User: The target is a pentapeptide repeat-containing protein. Where does this 71-residue minibinder sit on it?

Target sequence: MNLTDLNKILVEHKIWVESYRQNGSRAYLCGAYLCGADLRGADLRDADLRDADLRDANLCDANLGGANLRDANLSDANLSYANLPDRTYVIMGEKYYLQISNGESVRAGCQNHTAEEWRKFSKRDIANMDGKTALKFYPRLLDIIDFYLGKGERPEWLNEPDEEVEAA

Starting binder: SESFRRRRSAAERRRKAREMVESFIEDVREDLEAIREAADAGDLDALEAAIARLQRGVPGFVRSLNFFLAQ

Co-folded model of the target and the binder:
Amino acid sequence: MNLTDLNKILVEHKIWVESYRQNGSRAYLCGAYLCGADLRGADLRDADLRDADLRDANLCDANLGGANLRDANLSDANLSYANLPDRTYVIMGEKYYLQISNGESVRAGCQNHTAEEWRKFSKRDIANMDGKTALKFYPRLLDIIDFYLGKGERPEWLNEPDEEVEAA
Amino acid sequence: SESFRRRRSAAERRRKAREMVESFIEDVREDLEAIREAADAGDLDALEAAIARLQRGVPGFVRSLNFFLAQ
């Protein structure tokens, strides 16, 4: 990782934010490889971080207010005292790693899709992701999405009896 | 559990660069509209400010793009 270039980008971005966009320049870190990066206390307000790899990054005390984190990966990042954008949540303790970004993208384990896409998957789609484990978790994932992002439609196959389950 | 190993394909890198360019283009469109509005109003101070923002934005974007391409 070229720390000199990253530091220059962050300095310019801080000026851009503090000058109300009149000086400096916005950070365009879309798709950037920032795995393990030291971003403690960084001012990343309104930064473009779409698709960024932020795994294991140290974001302690960082300000990500207004940042675009759609499709970014924050797995194992230190987010202590960080300010996250609206409708952005990292959820611990579930069967899979869960991250909702900017009210739009939802990461569950290795899968990253929009909330709308998650609500439209077929039974076969979900089974292909991680077999019966994924199938068992999927209704709970939709409950979690509904809680944070508002209720949406669900695939009709969730209302169907399981073919491998004995009917009562 | 499988360890995730990131491998960056050329196609994936091109897609990510395109998204970065689109983000910059939207910022440029805002500056161009501000230039148009300032010119229509005869507001030369606003015109100069909008042009200056555009002039700083291009090298700033190039810096971000070069950081991406160096990875």
């Amino acid at each position: 990782m070229n720390l000199t270039d990253l530091n220059k980008i962050l300095v310019e971005h801080k000026i851009w934010v503090e000058s109300y966009r009149q000086n400096g320049s916005r950070a365009y870190l879309c798709g950037a490889y920032l795995c393990g990066a030291d971003l403690r206390g960084a001012d990343l307000r309104d930064a473009d971080l779409r698709d960024a790899d932020l795994r294991d990054a140290n974001l302690c005390d960082a300000n990500l207010g207004g940042a675009n984190l759609r499709d970014a990966n924050l797995s194992d990042a230190n987010l202590s005292y960080a300010n996250l954008p609206d409708r952005t949540y990292v959820i611990m303790g579930e069967k899979y790693y869960l991250q909702i970004s900017n009210g739009e993208s939802v990461r569950a384990g290795c899968q990253n899709h929009t909330a709308e896409e998650w609500r439209k998957f077929s039974k076969r789609d979900i089974a292909n992701m991680d077999g019966k484990t994924a199938l068992k978790f999927y209704p709970r994932l939709l409950d979690i999405i509904d809680f944070y992002l508002g209720k949406g439609e669900r695939p009709e196959w969730l209302n169907e009896p399981d073919e491998e389950v004995e009917a009562a | 559990s499988e360890s995730f190993r990131r491998r960056r394909s050329a196609a994936e890198r091109r897609r990510k660069a395109r998204e970065m360019v689109e983000s910059f283009i939207e910022d440029v469109r805002e500056d161009l509209e501000a230039i148009r509005e300032a010119a229509d109003a005869g507001d030369l101070d606003a015109l100069e400010a909008a042009i200056a923002r555009l002039q700083r934005g291009v090298p700033g974007f190039v810096r971000s793009l070069n950081f991406f391409l160096a990875q």

Advisor: Its two helices lie against the target's N-terminal helix and neighboring loops. Every structure and outcome here is computed, with nothing measured experimentally. Each trial mutates the best binder so far, called the reference, and is compared with it.

User: Trial 1 is p.Arg56Pro/p.Phe61Thr, in helix 2. Arg56 hydrogen-bonds to the target's Gln22 backbone, and Phe61 rests against target Tyr28. What happens?

Advisor: Predicted binding is much weaker, and no reliable pose emerges. Proline may disrupt the helix, while threonine offers less packing surface.

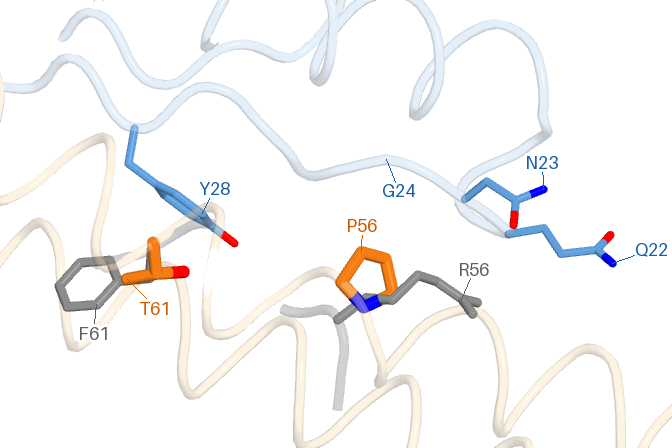
p.Arg56Pro/p.Phe61Thr, old side chains gray and new orange, with target Gln22, Asn23 and Tyr28 in blue. Here and below, any dashes link polar atoms that lie close in one sampled model; the text goes by what most predictions agree on, which may be fewer bonds.

User: What about p.Phe4Trp/p.Gln71Leu, in the binder's tails? Phe4 grazes target Arg55; Gln71 hydrogen-bonds to the target's Tyr33 backbone.

Advisor: The calculation disfavors it. Trp4 reaches target Gln111 and Met129, but Leu71 loses the hydrogen bond, which may outweigh that gain.

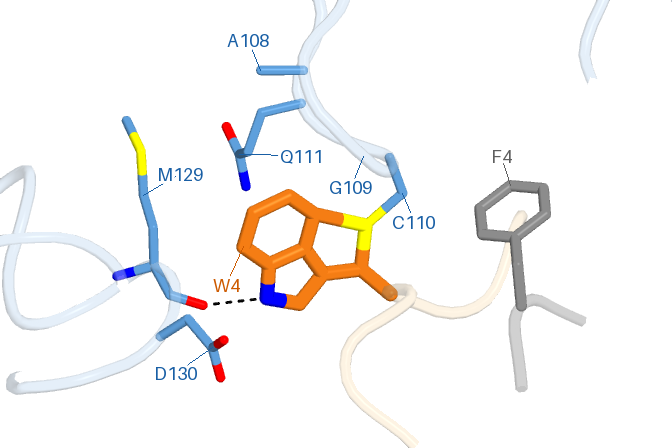
p.Phe4Trp near target Gln111 and Met129, with the old binder overlaid on the new pose.

User: And p.Arg6Pro/p.Glu33Ala, where neither original residue has a steady target contact?

Advisor: Predicted binding is about unchanged, so the reference stays. Pro6 meets target Tyr33 without evident benefit.

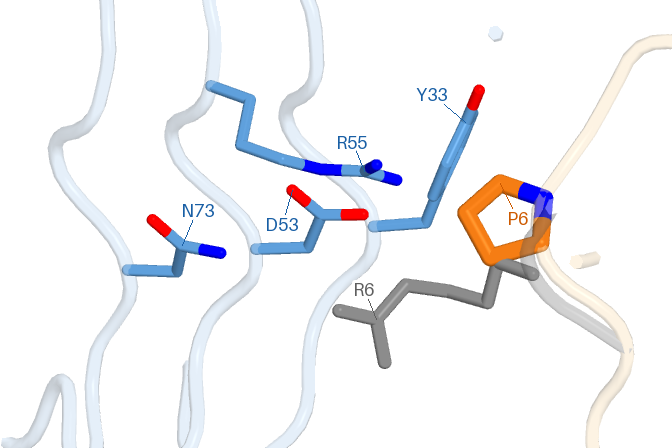
p.Arg6Pro near target Tyr33 and Arg55.

User: Trial 4 is p.Arg15Lys/p.Arg53Asn. Arg15 forms a salt bridge with target Asp51, and Arg53 hydrogen-bonds to target Gln22.

Advisor: The modelled interaction gets weaker. Both links disappear, probably because the replacements lack arginine's reach.

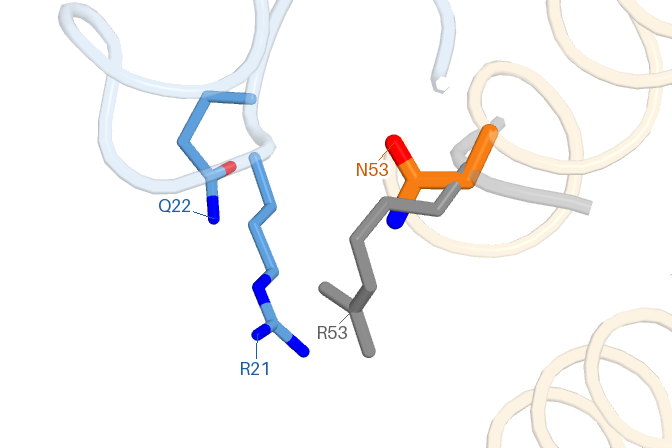
p.Arg53Asn beside target Arg21 and Gln22.

User: How does p.Phe4Tyr/p.Met20Tyr/p.Arg53Glu/p.Gln71Thr fare? Met20 lies against target Tyr28 and Cys30; the others meet target Arg55, Gln22 and Tyr33, respectively.

Advisor: It is predicted to bind far worse. Its placement is uncertain, so contacts cannot explain why.

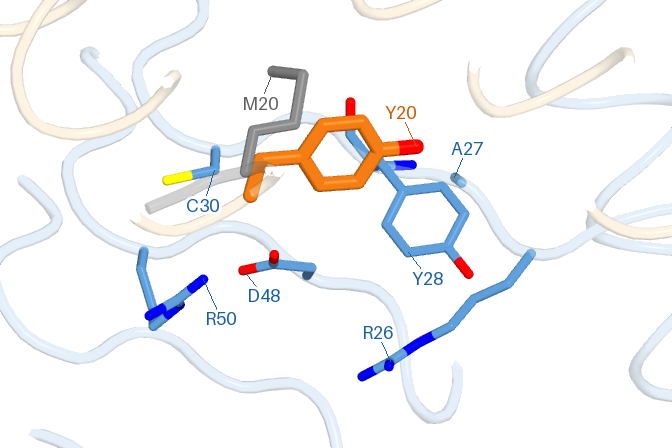
p.Met20Tyr overlaid on the reference pose, near target Tyr28 and Cys30.

User: Trial 6 is p.Arg6Gln/p.Arg8Phe/p.Asp27Arg/p.Phe68Gln. Arg6 has no steady partner, Arg8 brushes target Tyr33, Asp27 bonds with target Arg26 and Tyr28, and Phe68 touches target Gly31.

Advisor: The calculation strongly disfavors it and gives no dependable pose. Arg27 could turn the salt bridge with target Arg26 into repulsion, though the other mutations may contribute.

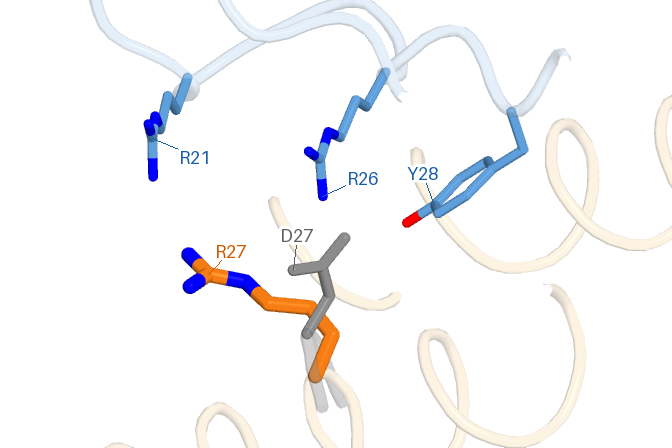
p.Asp27Arg overlaid on the reference pose, near target Arg26 and Tyr28.

User: And p.Arg15Lys/p.Arg63Lys? Arg15 pairs with target Asp51; Arg63 lies along target Lys8 and Ile9 and hydrogen-bonds to target Ser25.

Advisor: This is predicted to weaken binding. Lys15 disengages, binder Lys16 takes over its salt bridge, and Lys63 only skims target Ile9. Preserving charge seems insufficient.

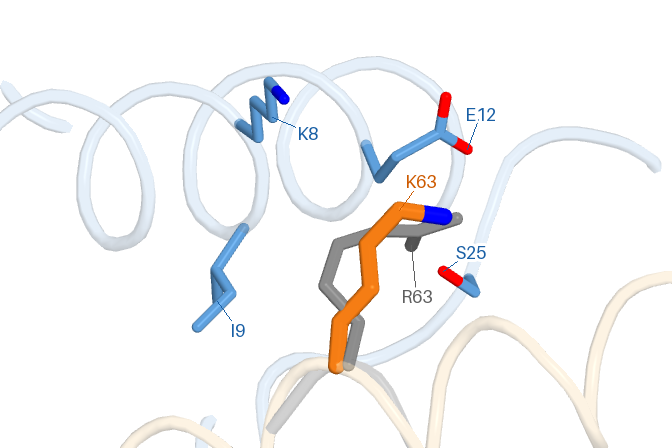
p.Arg63Lys beside target Lys8, Ile9 and Ser25.

User: Trial 8 is p.Ala10Pro/p.Phe68Val. Ala10 has no lasting contact; Phe68, late in helix 2, touches target Gly31.

Advisor: It is predicted to bind more tightly and becomes the reference. Val68 meets target Leu29 and Ala32 and may fit more comfortably, though Pro10, still without contacts, could help indirectly. Binder Arg15 loses its salt bridge, suggesting that link is dispensable.

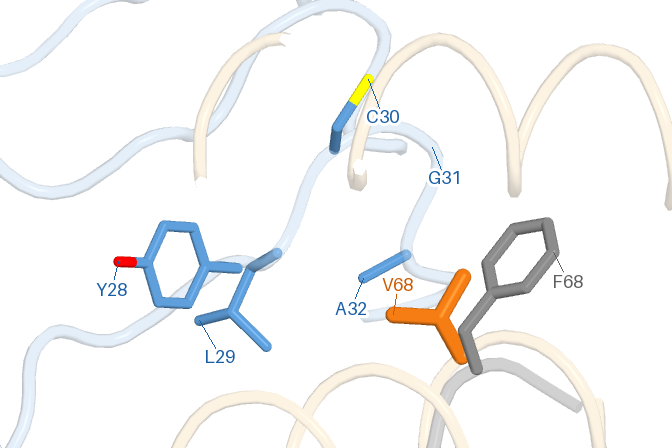
p.Phe68Val beside target Leu29, Gly31 and Ala32.

User: What of p.Gly60Asn/p.Gln71Trp? Gly60 grazes target Ser25, and Gln71 still bonds to the target's Tyr33 backbone.

Advisor: The modelled interaction gets much weaker. Asn60 hydrogen-bonds to target Glu12 and Ser25, but binder positions 64 and 71 lose their bonds to the backbone of target Tyr28 and Tyr33. Added bulk may nudge helix 2 out of place.

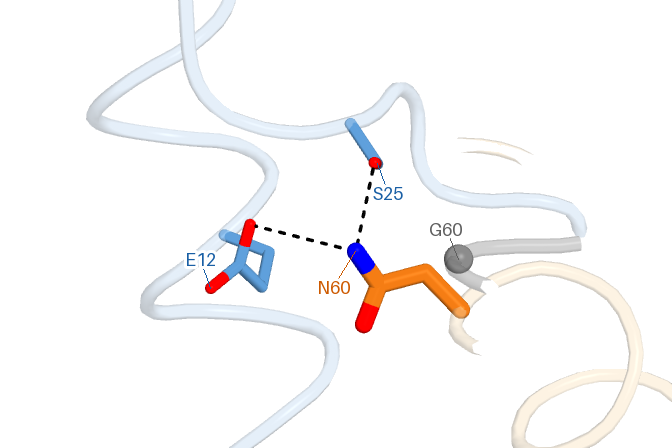
p.Gly60Asn beside target Glu12 and Ser25.

User: Trial 10 is p.Arg63Glu/p.Gln71Tyr. Arg63 touches the target's Ile9 and like-charged Lys8; Gln71 bonds to target Tyr33.

Advisor: It is predicted to bind worse. Glu63 gains a salt bridge with target Lys8 but leaves Ile9, and Tyr71 bonds to the target's Met1 backbone instead. The original contacts may be worth more.

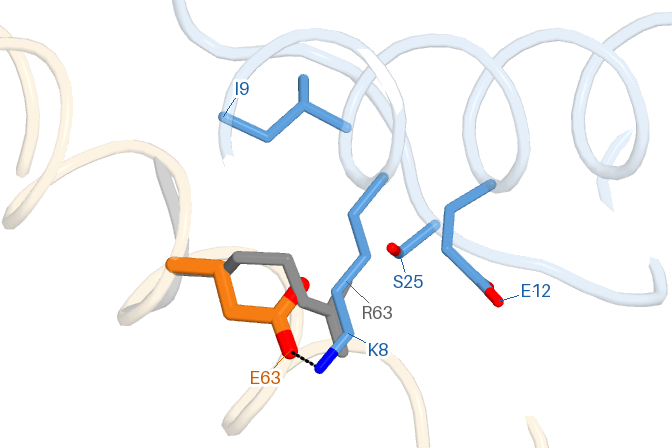
p.Arg63Glu beside target Lys8 and Ile9.

User: And p.Glu19Asp/p.Ser23Leu, in helix 1? Glu19 contacts target Cys30 and Arg50; Ser23 touches target Tyr28 and hydrogen-bonds to target Asp48.

Advisor: The calculation favors the pair, which is carried forward. Leu23 nestles against target Arg26, Tyr28 and Asp48, plausibly repaying the lost hydrogen bond with broader packing. Asp19 keeps a bond from its backbone to target Arg50 but sits near the target's like-charged Asp51. Neither mutation is tested alone.

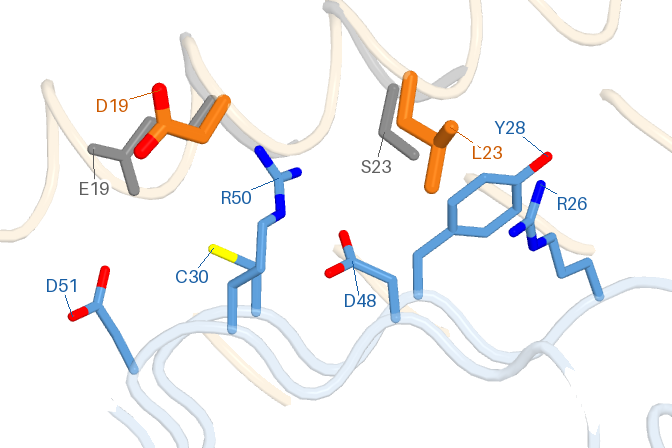
p.Glu19Asp/p.Ser23Leu with target Arg26, Tyr28, Asp48 and Arg50.

User: Trial 12 is p.Lys16Pro/p.Ile25Leu/p.Leu44Phe/p.Pro59Glu. Of these, only Lys16 steadily touches the target, at Gly31.

Advisor: Together they are predicted to strengthen binding, giving a new reference. Pro16 covers target Cys30 and Gly31, and binder Met20 regains contact with Cys30. Closer packing may help, as may removing proline from helix 2.

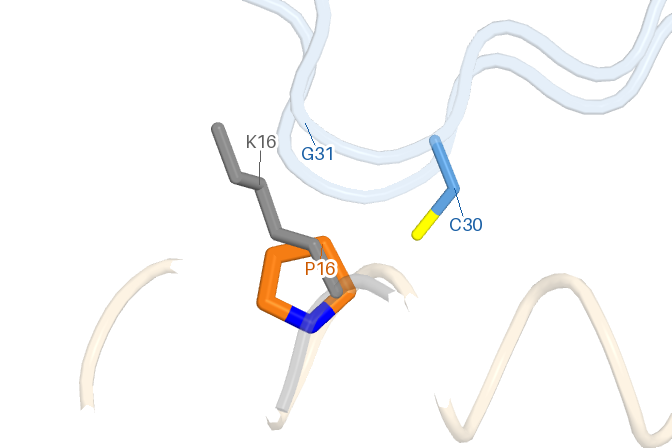
p.Lys16Pro beside target Cys30 and Gly31.

User: What about p.Glu2Trp/p.Arg15His/p.Arg56Gln/p.Gly60Leu? Arg56 hydrogen-bonds to target Gln22 and Asn23; the others brush target Arg55, Asp51 and Ser25, respectively.

Advisor: It is predicted to bind more weakly. The pose shifts, with Trp2 reaching target Trp118 and Met129, and Leu60 meeting target Glu12 and Ser25. Binder positions 56 and 64 lose their hydrogen bonds, possibly outweighing the new packing.

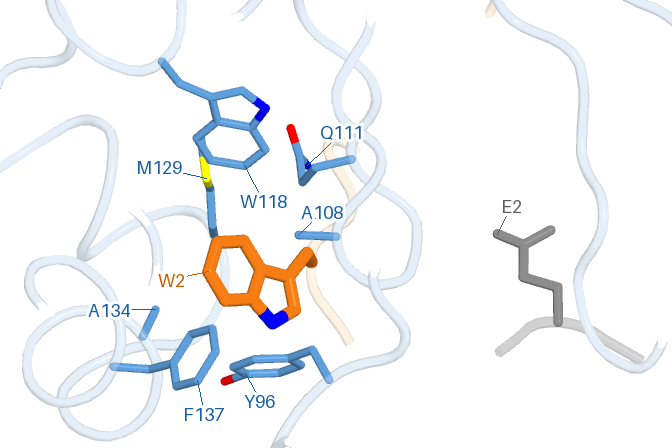
p.Glu2Trp near target Tyr96, Trp118 and Met129, with the old binder overlaid on the new pose.

User: Trial 14 is p.Ala17Val/p.Leu23Gly/p.Arg53Ala/p.Arg56Pro. Ala17 has no steady partner, Leu23 covers target Tyr28, and both arginines hold the target's Gln22 loop.

Advisor: Predicted binding weakens sharply. Val17 and Ala53 lack stable contacts, while Gly23 and Pro56 only skim the target. Lost side-chain contacts and destabilized helices are both plausible causes.

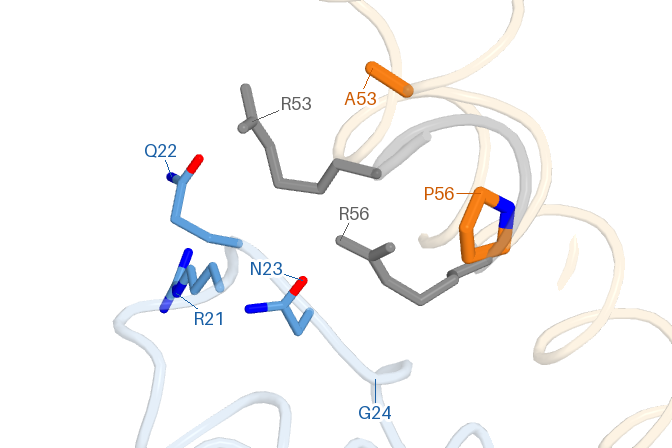
p.Arg53Ala/p.Arg56Pro beside target Gln22 and Asn23.

User: And p.Glu48Gln/p.Val62Gln, at helix 2 positions without steady target contacts?

Advisor: The modelled interaction is essentially unchanged, and the reference stays. Neither glutamine engages the target, which probably explains it.

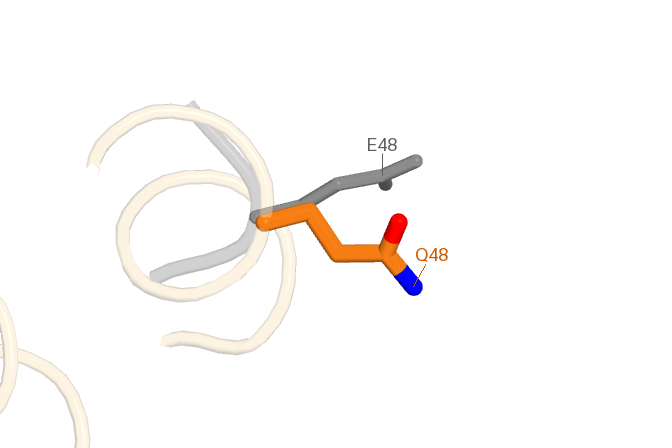
p.Glu48Gln, with no target residue nearby.

User: Trial 16 is p.Arg56Ser/p.Gln71Phe. Arg56 bonds to target Gln22 and Asn23, and Gln71 to target Tyr33.

Advisor: It is disfavored by the calculation. Ser56 merely grazes target Gly24 and Ser25, and Phe71 finds no steady partner. The missing hydrogen bonds are the likely cost.

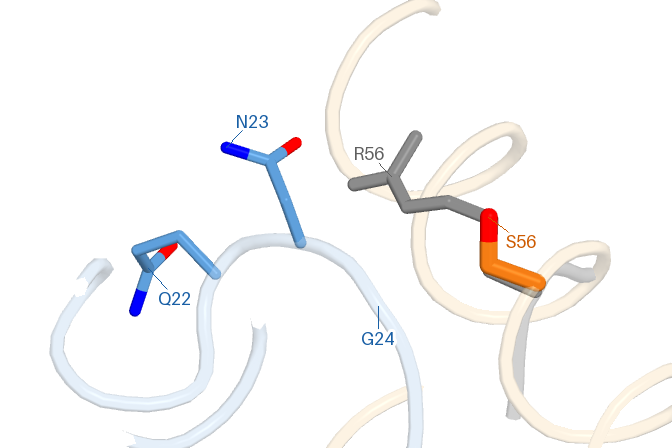
p.Arg56Ser beside target Gln22, Asn23 and Gly24.

User: How about p.Arg13Leu/p.Arg29Gln, in helix 1? Neither arginine consistently touches the target.

Advisor: It is predicted to bind about as well and is not kept, presumably because the replacements also stay off the interface.

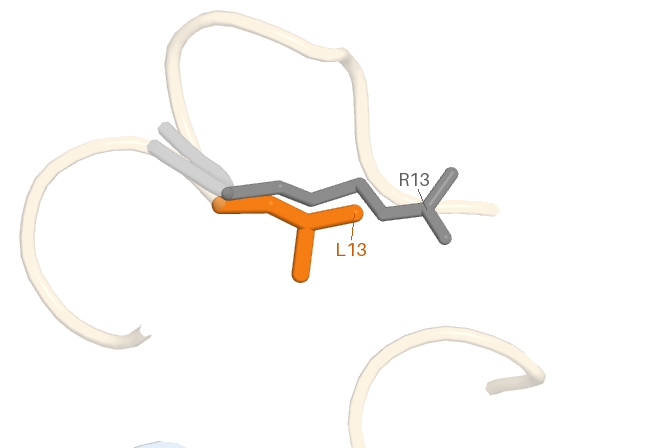
p.Arg13Leu, with no target residue close by.

User: Which design is best overall?

Advisor: The reference from trial 12, carrying the mutations of trials 8, 11 and 12. It is predicted to bind far better than the start, with a confidently modelled interface.

Final binder: SESFRRRRSPAERRRPARDMVELFLEDVREDLEAIREAADAGDFDALEAAIARLQRGVEGFVRSLNFVLAQ

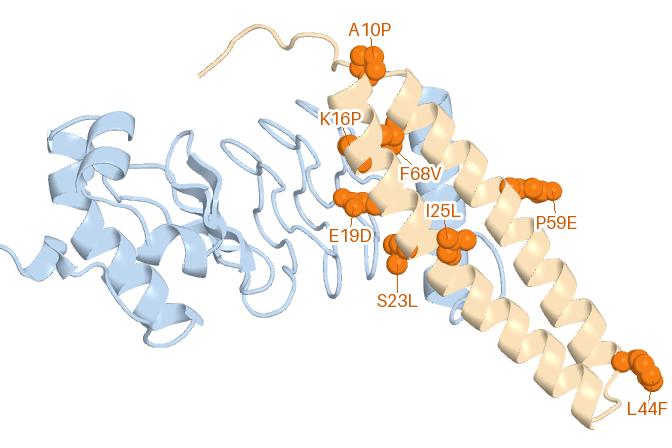
The final complex, target pale blue and binder pale orange, with side chains changed from the start as orange spheres.

User: What does this target want from a binder?

Advisor: The predictions favor surrounding target Tyr28 with hydrophobic side chains, here Met20, Leu23, Phe24 and Phe61, while acidic Asp27 pairs with target Arg26. Binder Phe67, never mutated, covers the target's Leu6, Ile9, Leu29 and Leu34. Compact, nonpolar Pro16 and Val68 appear to suit the target's Cys30 to Ala32 stretch.

Favored designs also keep long arginines at binder positions 53 and 56 for the target's Gln22 loop, and at 63 against its helix. Binder Ser64 and Gln71 supply hydrogen bonds to the target backbone.

The calculations argue against shortening those arginines, enlarging Gly60, reversing Asp27's charge or replacing Gln71 with hydrophobic residues, even when new contacts appear. Because mutations always come in groups here, each single-position preference remains an inference.